Mutations in a minibinder against a Paraburkholderia ANTAR domain-containing protein

An arginine stands beside a patch of alanine and leucine on the helical surface of the target, an ANTAR domain-containing protein from Paraburkholderia. The binder is a 93-residue minibinder. All complexes described here are modeled, and the binding outcomes drawn from them are predictions rather than measurements.

Target sequence: MTEKTANRRVTKSSQCKATRSLIESRYALELARGSSVIASALTQSSLMQAVGEALSAFVANHGTEDLDVFVLVLGERLIQRDRADAAEMIGNWRPVGSRQS

Starting binder sequence: MSKEEKFLEKLKEIEKKSKKLSKELQKQIKDLIELLKEGYSQENKEDKEEYYKFAQSFRKKLAKENSDEQLQEILELLKEIAKEYLGEDYEEQ

Predicted complex (target, then binder):
Amino acid sequence: MTEKTANRRVTKSSQCKATRSLIESRYALELARGSSVIASALTQSSLMQAVGEALSAFVANHGTEDLDVFVLVLGERLIQRDRADAAEMIGNWRPVGSRQS
Amino acid sequence: MSKEEKFLEKLKEIEKKSKKLSKELQKQIKDLIELLKEGYSQENKEDKEEYYKFAQSFRKKLAKENSDEQLQEILELLKEIAKEYLGEDYEEQ
Repeated sequence: MTEKTANRRVTKSSQCKATRSLIESRYALELARGSSVIASALTQSSLMQAVGEALSAFVANHGTEDLDVFVLVLGERLIQRDRADAAEMIGNWRPVGSRQS
Repeated sequence: MSKEEKFLEKLKEIEKKSKKLSKELQKQIKDLIELLKEGYSQENKEDKEEYYKFAQSFRKKLAKENSDEQLQEILELLKEIAKEYLGEDYEEQ
């Protein structure tokens, strides 16, 4: 019926509140774990490792289709926990092996 | 009987009740139970509250999308369990 699979990337980050709600429920455990582990990282080295591990695991288990919204939701939670530094690192994270930019 | 043992026993009872649900709903109830268990195991209040917020969102979505009466009963029980064991208990002393 509708075949827009090739351009399913989220290009409008704040447009879909329903999509955010879906991501929050679908990946609730991953979001809660990621927020907890990342917030407990006290050095820049451990923060980078925690972010990389959480997002790499997400990509390995679920692919990249929901990654942009997952990153936005996770980053918002970390900002709410006074960890804007972590939210910035999460927003700048890129999958290993990306050559597109 | 410890508070933790009561919590786990209540969740085990819920999982048993969920066996009357469809396979898909059983899996979702199991995921919600895991979320509550992991939230309870968190040492600090901020982490517990994070798990509580996501568990609430998950439960509300399930309740809204399904009209099954047995599911609604289970979700109400899980709501009460989440409030009692992960809720606004910011005065841990």

That arginine is target Arg77, and the patch comprises Ala28, Leu29, Leu31 and Ala32, with serines and further arginines around it. The binder meets this site with its second and third helices and the loop between them. Mutations are always in the binder. Each variant is made from, and compared with, the running best, initially the starting design.

1. Lys61Ile replaces a third-helix lysine that rests against target Ser25. Computed binding goes down, and the variant cannot be placed reliably on the target. In this background, a flexible, polar side chain may suit the serine better than a branched hydrocarbon.

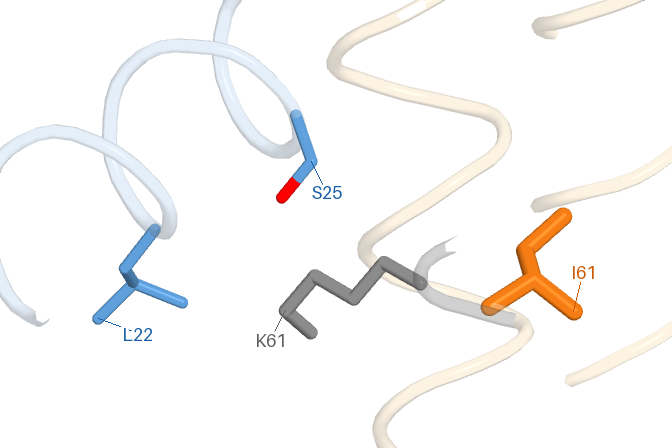
Lys61Ile overlaid on the earlier pose near target Leu22 and Ser25, with the old side chain gray, the new one orange and target residues blue. Each close-up shows one of several predicted models, with close polar atoms joined by dashes; only those that persist from model to model count as bonds in the text.

2. Tyr51Phe removes the hydroxyl from a third-helix ring lying on target Ala32, while Lys61Ile again changes the neighbor of target Ser25. The pair is predicted to be deleterious, with no dependable binding mode. Lys61Ile is already unfavorable alone, so little can be concluded about Phe51.

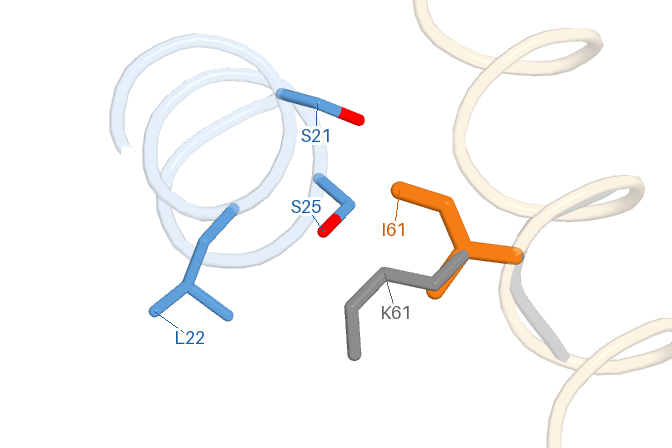
Lys61Ile overlaid on the earlier pose near target Ser21, Leu22 and Ser25.

3. Glu50Asp shortens a third-helix acid that hydrogen-bonds to target Ser35 and forms a salt bridge with target Arg77. Computed binding falls and the complex becomes uncertain. Because the charge is unchanged, the likely cause is reach or geometry in this particular setting.

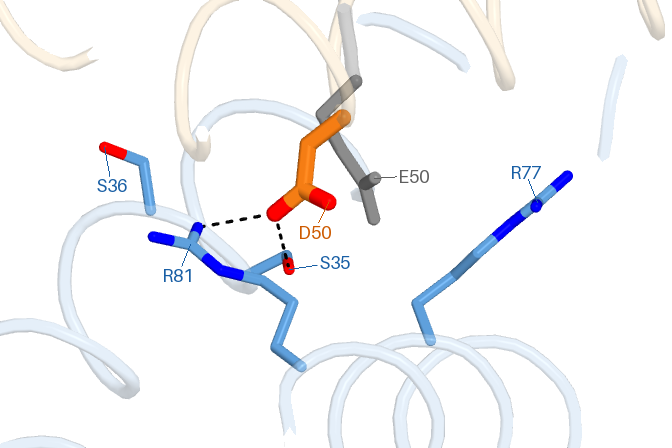
Glu50Asp with target Ser35, Ser36, Arg77 and Arg81.

4. Gln42Ser shortens a loop residue that hydrogen-bonds to target Ser36. The mutation is predicted to be deleterious, and no well-defined pose emerges. Serine can still form hydrogen bonds but may be too short to span the gap.

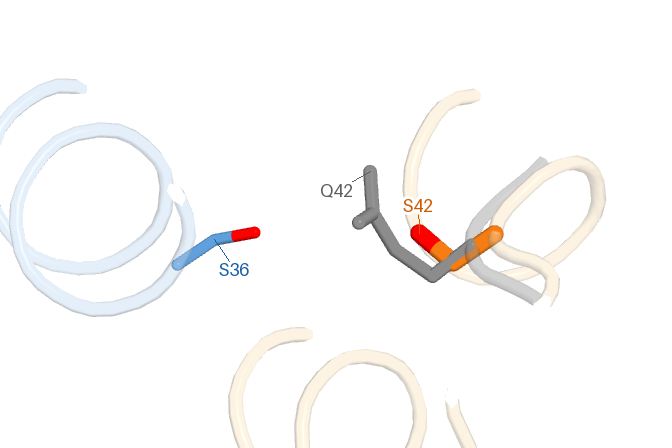
Gln42Ser with target Ser36.

5. Glu46Ser removes a third-helix acid that grazes target Arg81, and Phe54Tyr adds a hydroxyl to the ring seated among target Ala28, Leu31, Ala32 and Arg77. Computed binding goes down, leaving the binder's position unresolved. Either the lost charge or a polar group in a largely nonpolar seat could be responsible.

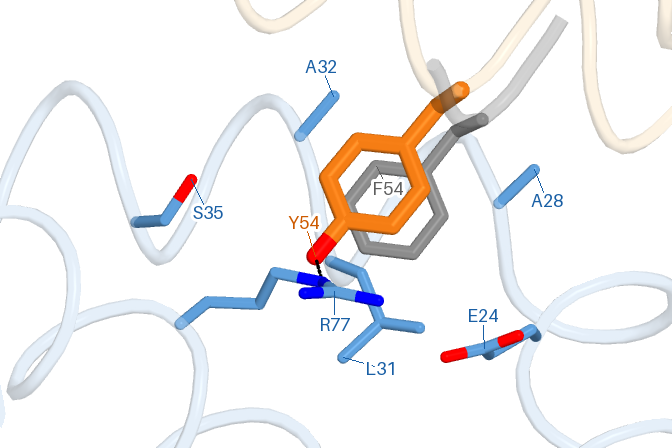
Phe54Tyr with target Glu24, Ala28, Leu31, Ala32, Ser35 and Arg77.

6. Gln42Lys changes the loop's hydrogen-bond partner for target Ser36, and Tyr51Phe alters the ring over target Ala32. Together they are predicted to be beneficial, and this variant becomes the running best. Lys42 only brushes Ser36, while Phe51 contacts both Ala32 and Arg33 of the target. The less polar ring may fit well against the arginine's aliphatic stem, although neither mutation is isolated.

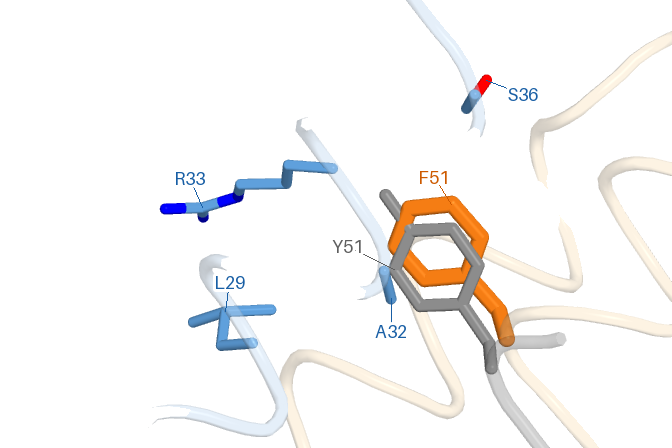
Tyr51Phe with target Leu29, Ala32, Arg33 and Ser36.

7. Lys42Ile replaces the loop residue skimming target Ser36, and Phe58Tyr enlarges a third-helix ring that lies against target Ser25. Computed binding drops sharply, with no credible placement of the binder. Isoleucine offers Ser36 no polar partner, and tyrosine may be too long for its space.

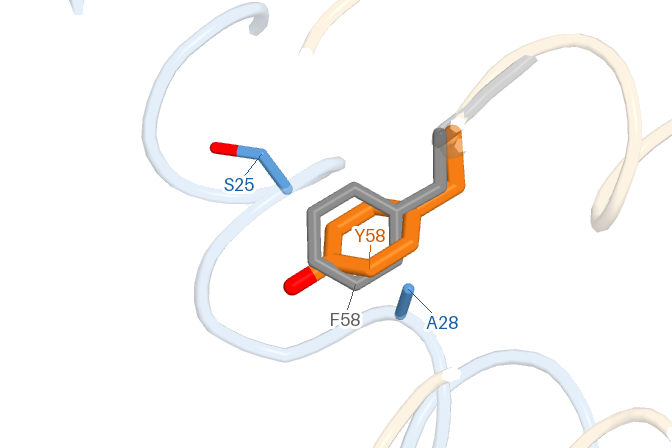
Phe58Tyr overlaid on the earlier pose near target Ser25 and Ala28.

8. Glu38Ile removes the second helix's salt bridge to target Arg33. Asp47Glu lengthens a third-helix acid that hydrogen-bonds to target Ser36 and pairs with target Arg81. The combination is predicted to be strongly deleterious, and the model settles on no trustworthy pose. Plausibly, losing one ion pair while disturbing another weakens the polar rim of the interface.

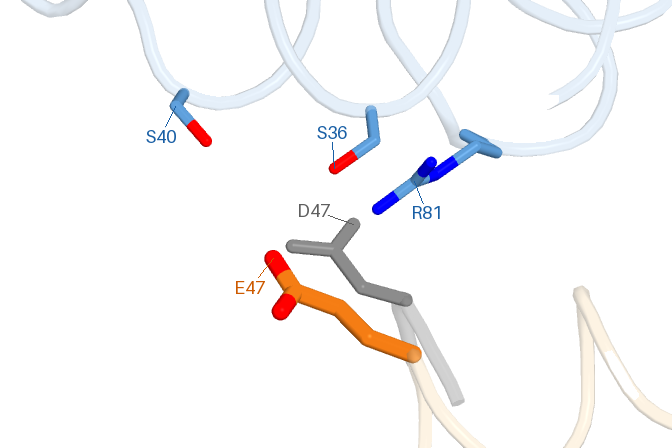
Asp47Glu overlaid on the earlier pose near target Ser36, Ser40 and Arg81.

9. Phe51Pro replaces the ring covering target Ala32 and Arg33. Computed binding goes down steeply, and the docking is unreliable. Proline gives up the aromatic surface and, lacking a backbone amide hydrogen, probably distorts the third helix.

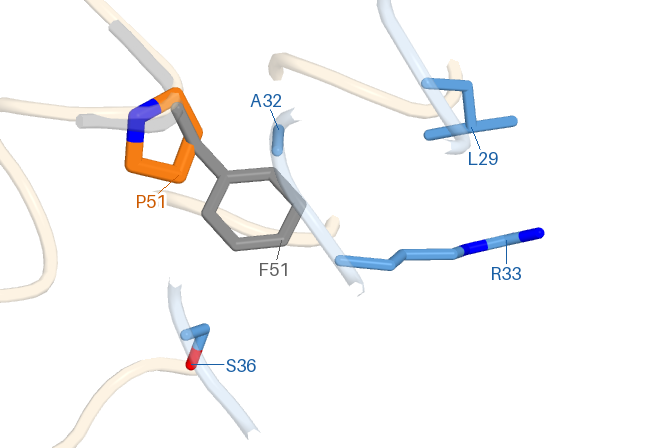
Phe51Pro overlaid on the earlier pose near target Leu29, Ala32, Arg33 and Ser36.

10. Glu50Tyr puts an aromatic ring in place of the acid that links target Ser35 and Arg77. The predicted effect is highly deleterious, with the complex left poorly defined. A bulky, neutral side chain cannot form the salt bridge and may crowd this polar spot.

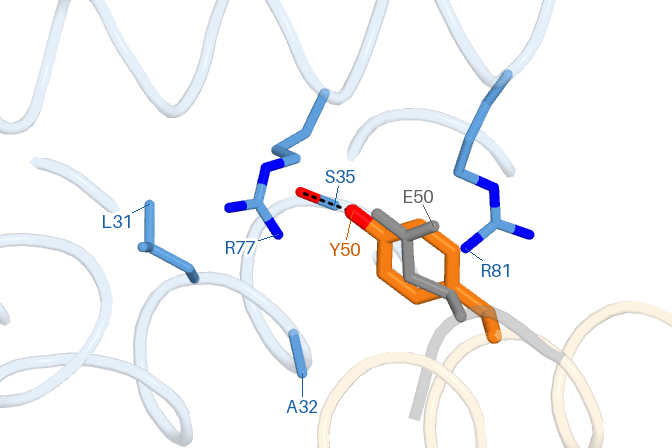
Glu50Tyr with target Leu31, Ala32, Ser35, Arg77 and Arg81.

11. Glu38Gln neutralizes the partner of target Arg33, and Asn44Asp adds a charge to a loop residue at the fringe of target Arg81. Computed binding falls a long way, and no convincing pose is found. As in variant 8, the loss of the acid facing Arg33 is a likely contributor, though it is never tested alone.

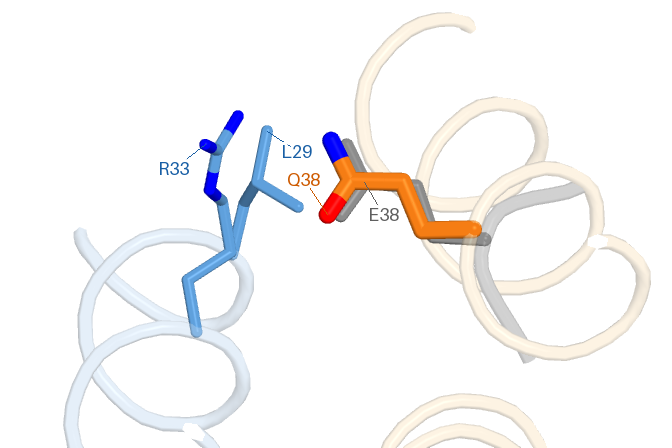
Glu38Gln with target Leu29 and Arg33.

12. Phe58His exchanges the ring against target Ser25 for a smaller, polar one. Computed binding goes up markedly, and His58 is carried forward. It hydrogen-bonds to both the side chain and the backbone of Ser25 and contacts target Ala28. The imidazole appears to preserve ring packing while satisfying polar groups that phenylalanine could only cover.

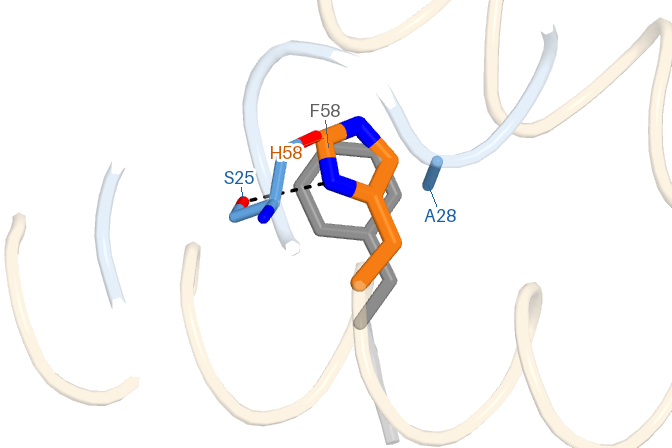
Phe58His with target Ser25 and Ala28.

13. Glu46Trp replaces the acid at the edge of target Arg81. Lys61Leu replaces a lysine that now hydrogen-bonds to target Ser21 and touches target Ser25. The pair is predicted to be severely deleterious, and the binding mode is uncertain. Trading charged groups for hydrophobic ones may cost polar interactions at both ends of the site, but the two effects cannot be separated.

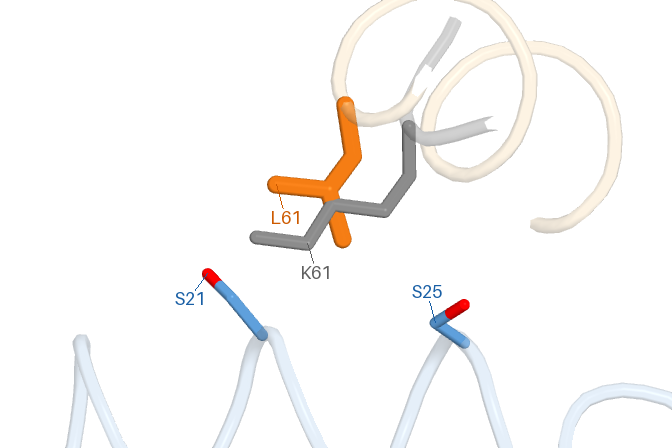
Lys61Leu with target Ser21 and Ser25.

14. Phe51Trp enlarges the ring now touching target Ala32, Arg33 and Ser36, and Lys61Asn shortens the residue reaching target Ser21 and Ser25. Computed binding goes down substantially. The binder shifts, with Trp51 losing Ser36 and Asn61 keeping only a glancing contact with Ser25. Binder Leu35 leaves target Ala28, Glu38 no longer lies against target Arg33, and Asp47 loses its hydrogen bond to target Ser36. The larger indole may be levering the helices out of position.

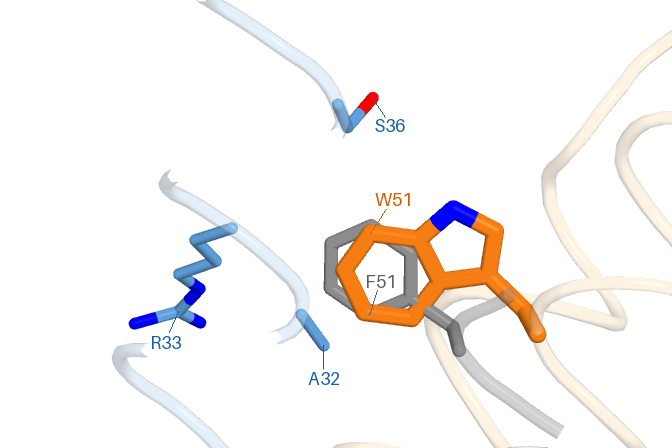
Phe51Trp with target Ala32, Arg33 and Ser36.

15. Lys53Asp reverses a third-helix positive charge lying against target Arg77, and Phe54Tyr again modifies the ring among target Ala28, Leu31, Ala32 and Arg77. The variant is predicted to be strongly deleterious. Asp53 does form a salt bridge with Arg77, and binder Glu46 and Glu50 gain bridges to target Arg81. However, Tyr54 loses contact with Arg77, and Glu50 packs less closely with target Ser35. The added ion pairs may not compensate for poorer packing, consistent with the other Tyr54 design, variant 5.

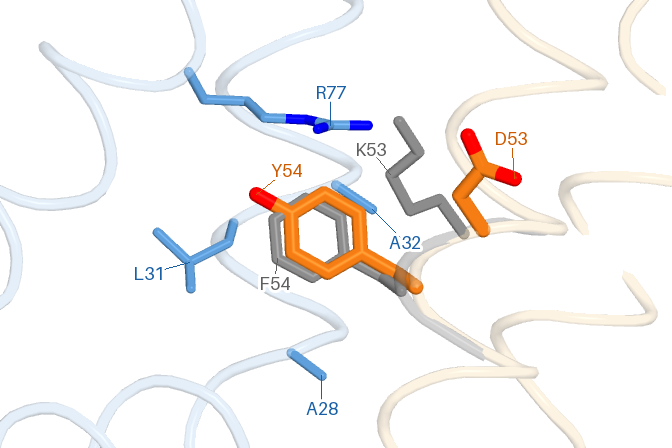
Phe54Tyr and Lys53Asp with target Ala28, Leu31, Ala32 and Arg77.

16. Glu46Asp shortens the acid that grazes target Arg81, and Glu50Asp shortens the one engaging target Ser35 and Arg77. Computed binding rises, and both mutations enter the running best. Asp46 settles against Arg81, while Asp50 keeps the Ser35 hydrogen bond and bridges both arginines. Binder His58 also sits closer against target Ser25. Glu50Asp is unfavorable in variant 3, so its fit here presumably depends on Asp46 or on the mutations adopted since.

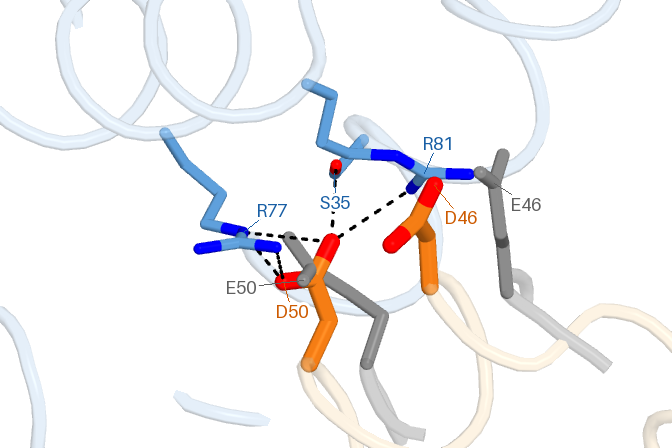
Glu50Asp and Glu46Asp with target Ser35, Arg77 and Arg81.

17. Glu34Asp shortens a second-helix acid resting on target Leu29, and Lys61Ile replaces a lysine now lying along target Leu22 and Ser25. This pair is predicted to be beneficial and is retained. Asp34 stays on Leu29, Ile61 contacts target Ser21 and Ser25, and binder Glu65 gains a contact with Leu22, although Glu38 loses some packing with target Arg33. The contacts do not clearly explain the reversal from variants 1 and 2. His58 may now anchor this end well enough to accommodate isoleucine, or Asp34 may supply the gain.

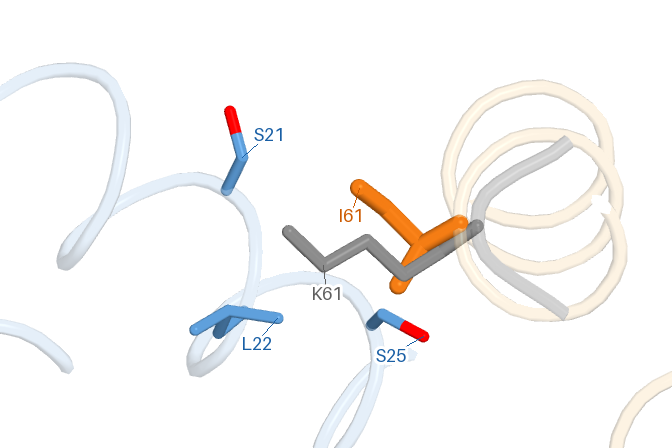
Lys61Ile with target Ser21, Leu22 and Ser25.

18. Asn44Gln lengthens a loop residue in marginal contact with target Arg81, and Glu49Asp shortens a third-helix acid at the periphery of target Arg77. Computed binding goes down sharply. Neither new residue holds a stable contact, and the binder moves, separating its Asp46 from Arg81 and its Lys53 from Arg77. These outlying residues may help position their neighbors, since their own contacts seem too slight to explain the loss.

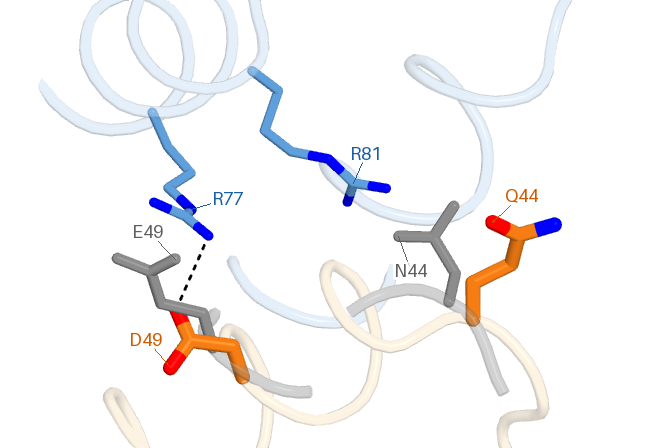
Glu49Asp and Asn44Gln with target Arg77 and Arg81.

19. Phe54Leu shrinks the ring nestled among target Ala28, Leu31, Ala32, Val73 and Arg77, and His58Val removes the imidazole bonded to target Ser25. The predicted result is highly deleterious, with no reliable complex. Leucine probably underfills the nonpolar seat, and valine's side chain cannot make the hydrogen bonds.

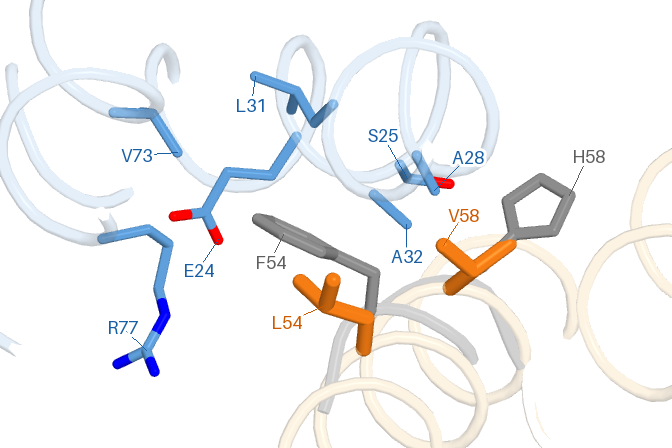
Phe54Leu and His58Val overlaid on the earlier pose near target Glu24, Ser25, Ala28, Leu31, Ala32, Val73 and Arg77.

The best design overall is variant 17, which carries Glu34Asp, Gln42Lys, Glu46Asp, Glu50Asp, Tyr51Phe, Phe58His and Lys61Ile. Its predicted binding is far better than that of the starting design, and its interface is modeled with confidence.

Final binder sequence: MSKEEKFLEKLKEIEKKSKKLSKELQKQIKDLIDLLKEGYSKENKDDKEDFYKFAQSHRKILAKENSDEQLQEILELLKEIAKEYLGEDYEEQ

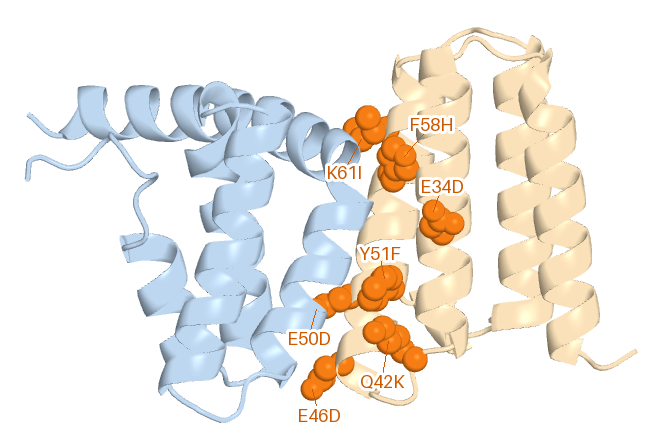
The final complex, with the target pale blue, the binder pale orange and side chains that differ from the start shown as orange spheres.

For this target, the predictions favor a nonpolar center made of binder Leu35, Phe51 and Phe54, covering the target's alanine and leucine patch. Next to it they favor a small ring that can hydrogen-bond to target Ser25, with His58 the clearest single improvement. Around the center they favor acids facing the target's arginines: Glu38 for Arg33, Asp47 for Arg81, and Asp50 for both Arg77 and Arg81, with Asp46 alongside. Target Ser35 and Ser36 take hydrogen bonds from Asp50 and Asp47 respectively, and a long polar residue at binder position 42 also reaches Ser36.

The predictions disfavor proline at binder position 51 and an aromatic residue at 50. With less certainty, because the mutations come in pairs, they also disfavor tryptophan at 51, tyrosine or leucine at 54, loss of the acid at 38, and the changes tried at 44 and 49. Asp50 and Ile61 are favored only in a later background and alongside other mutations, so each needs to be judged together with the rest of the interface.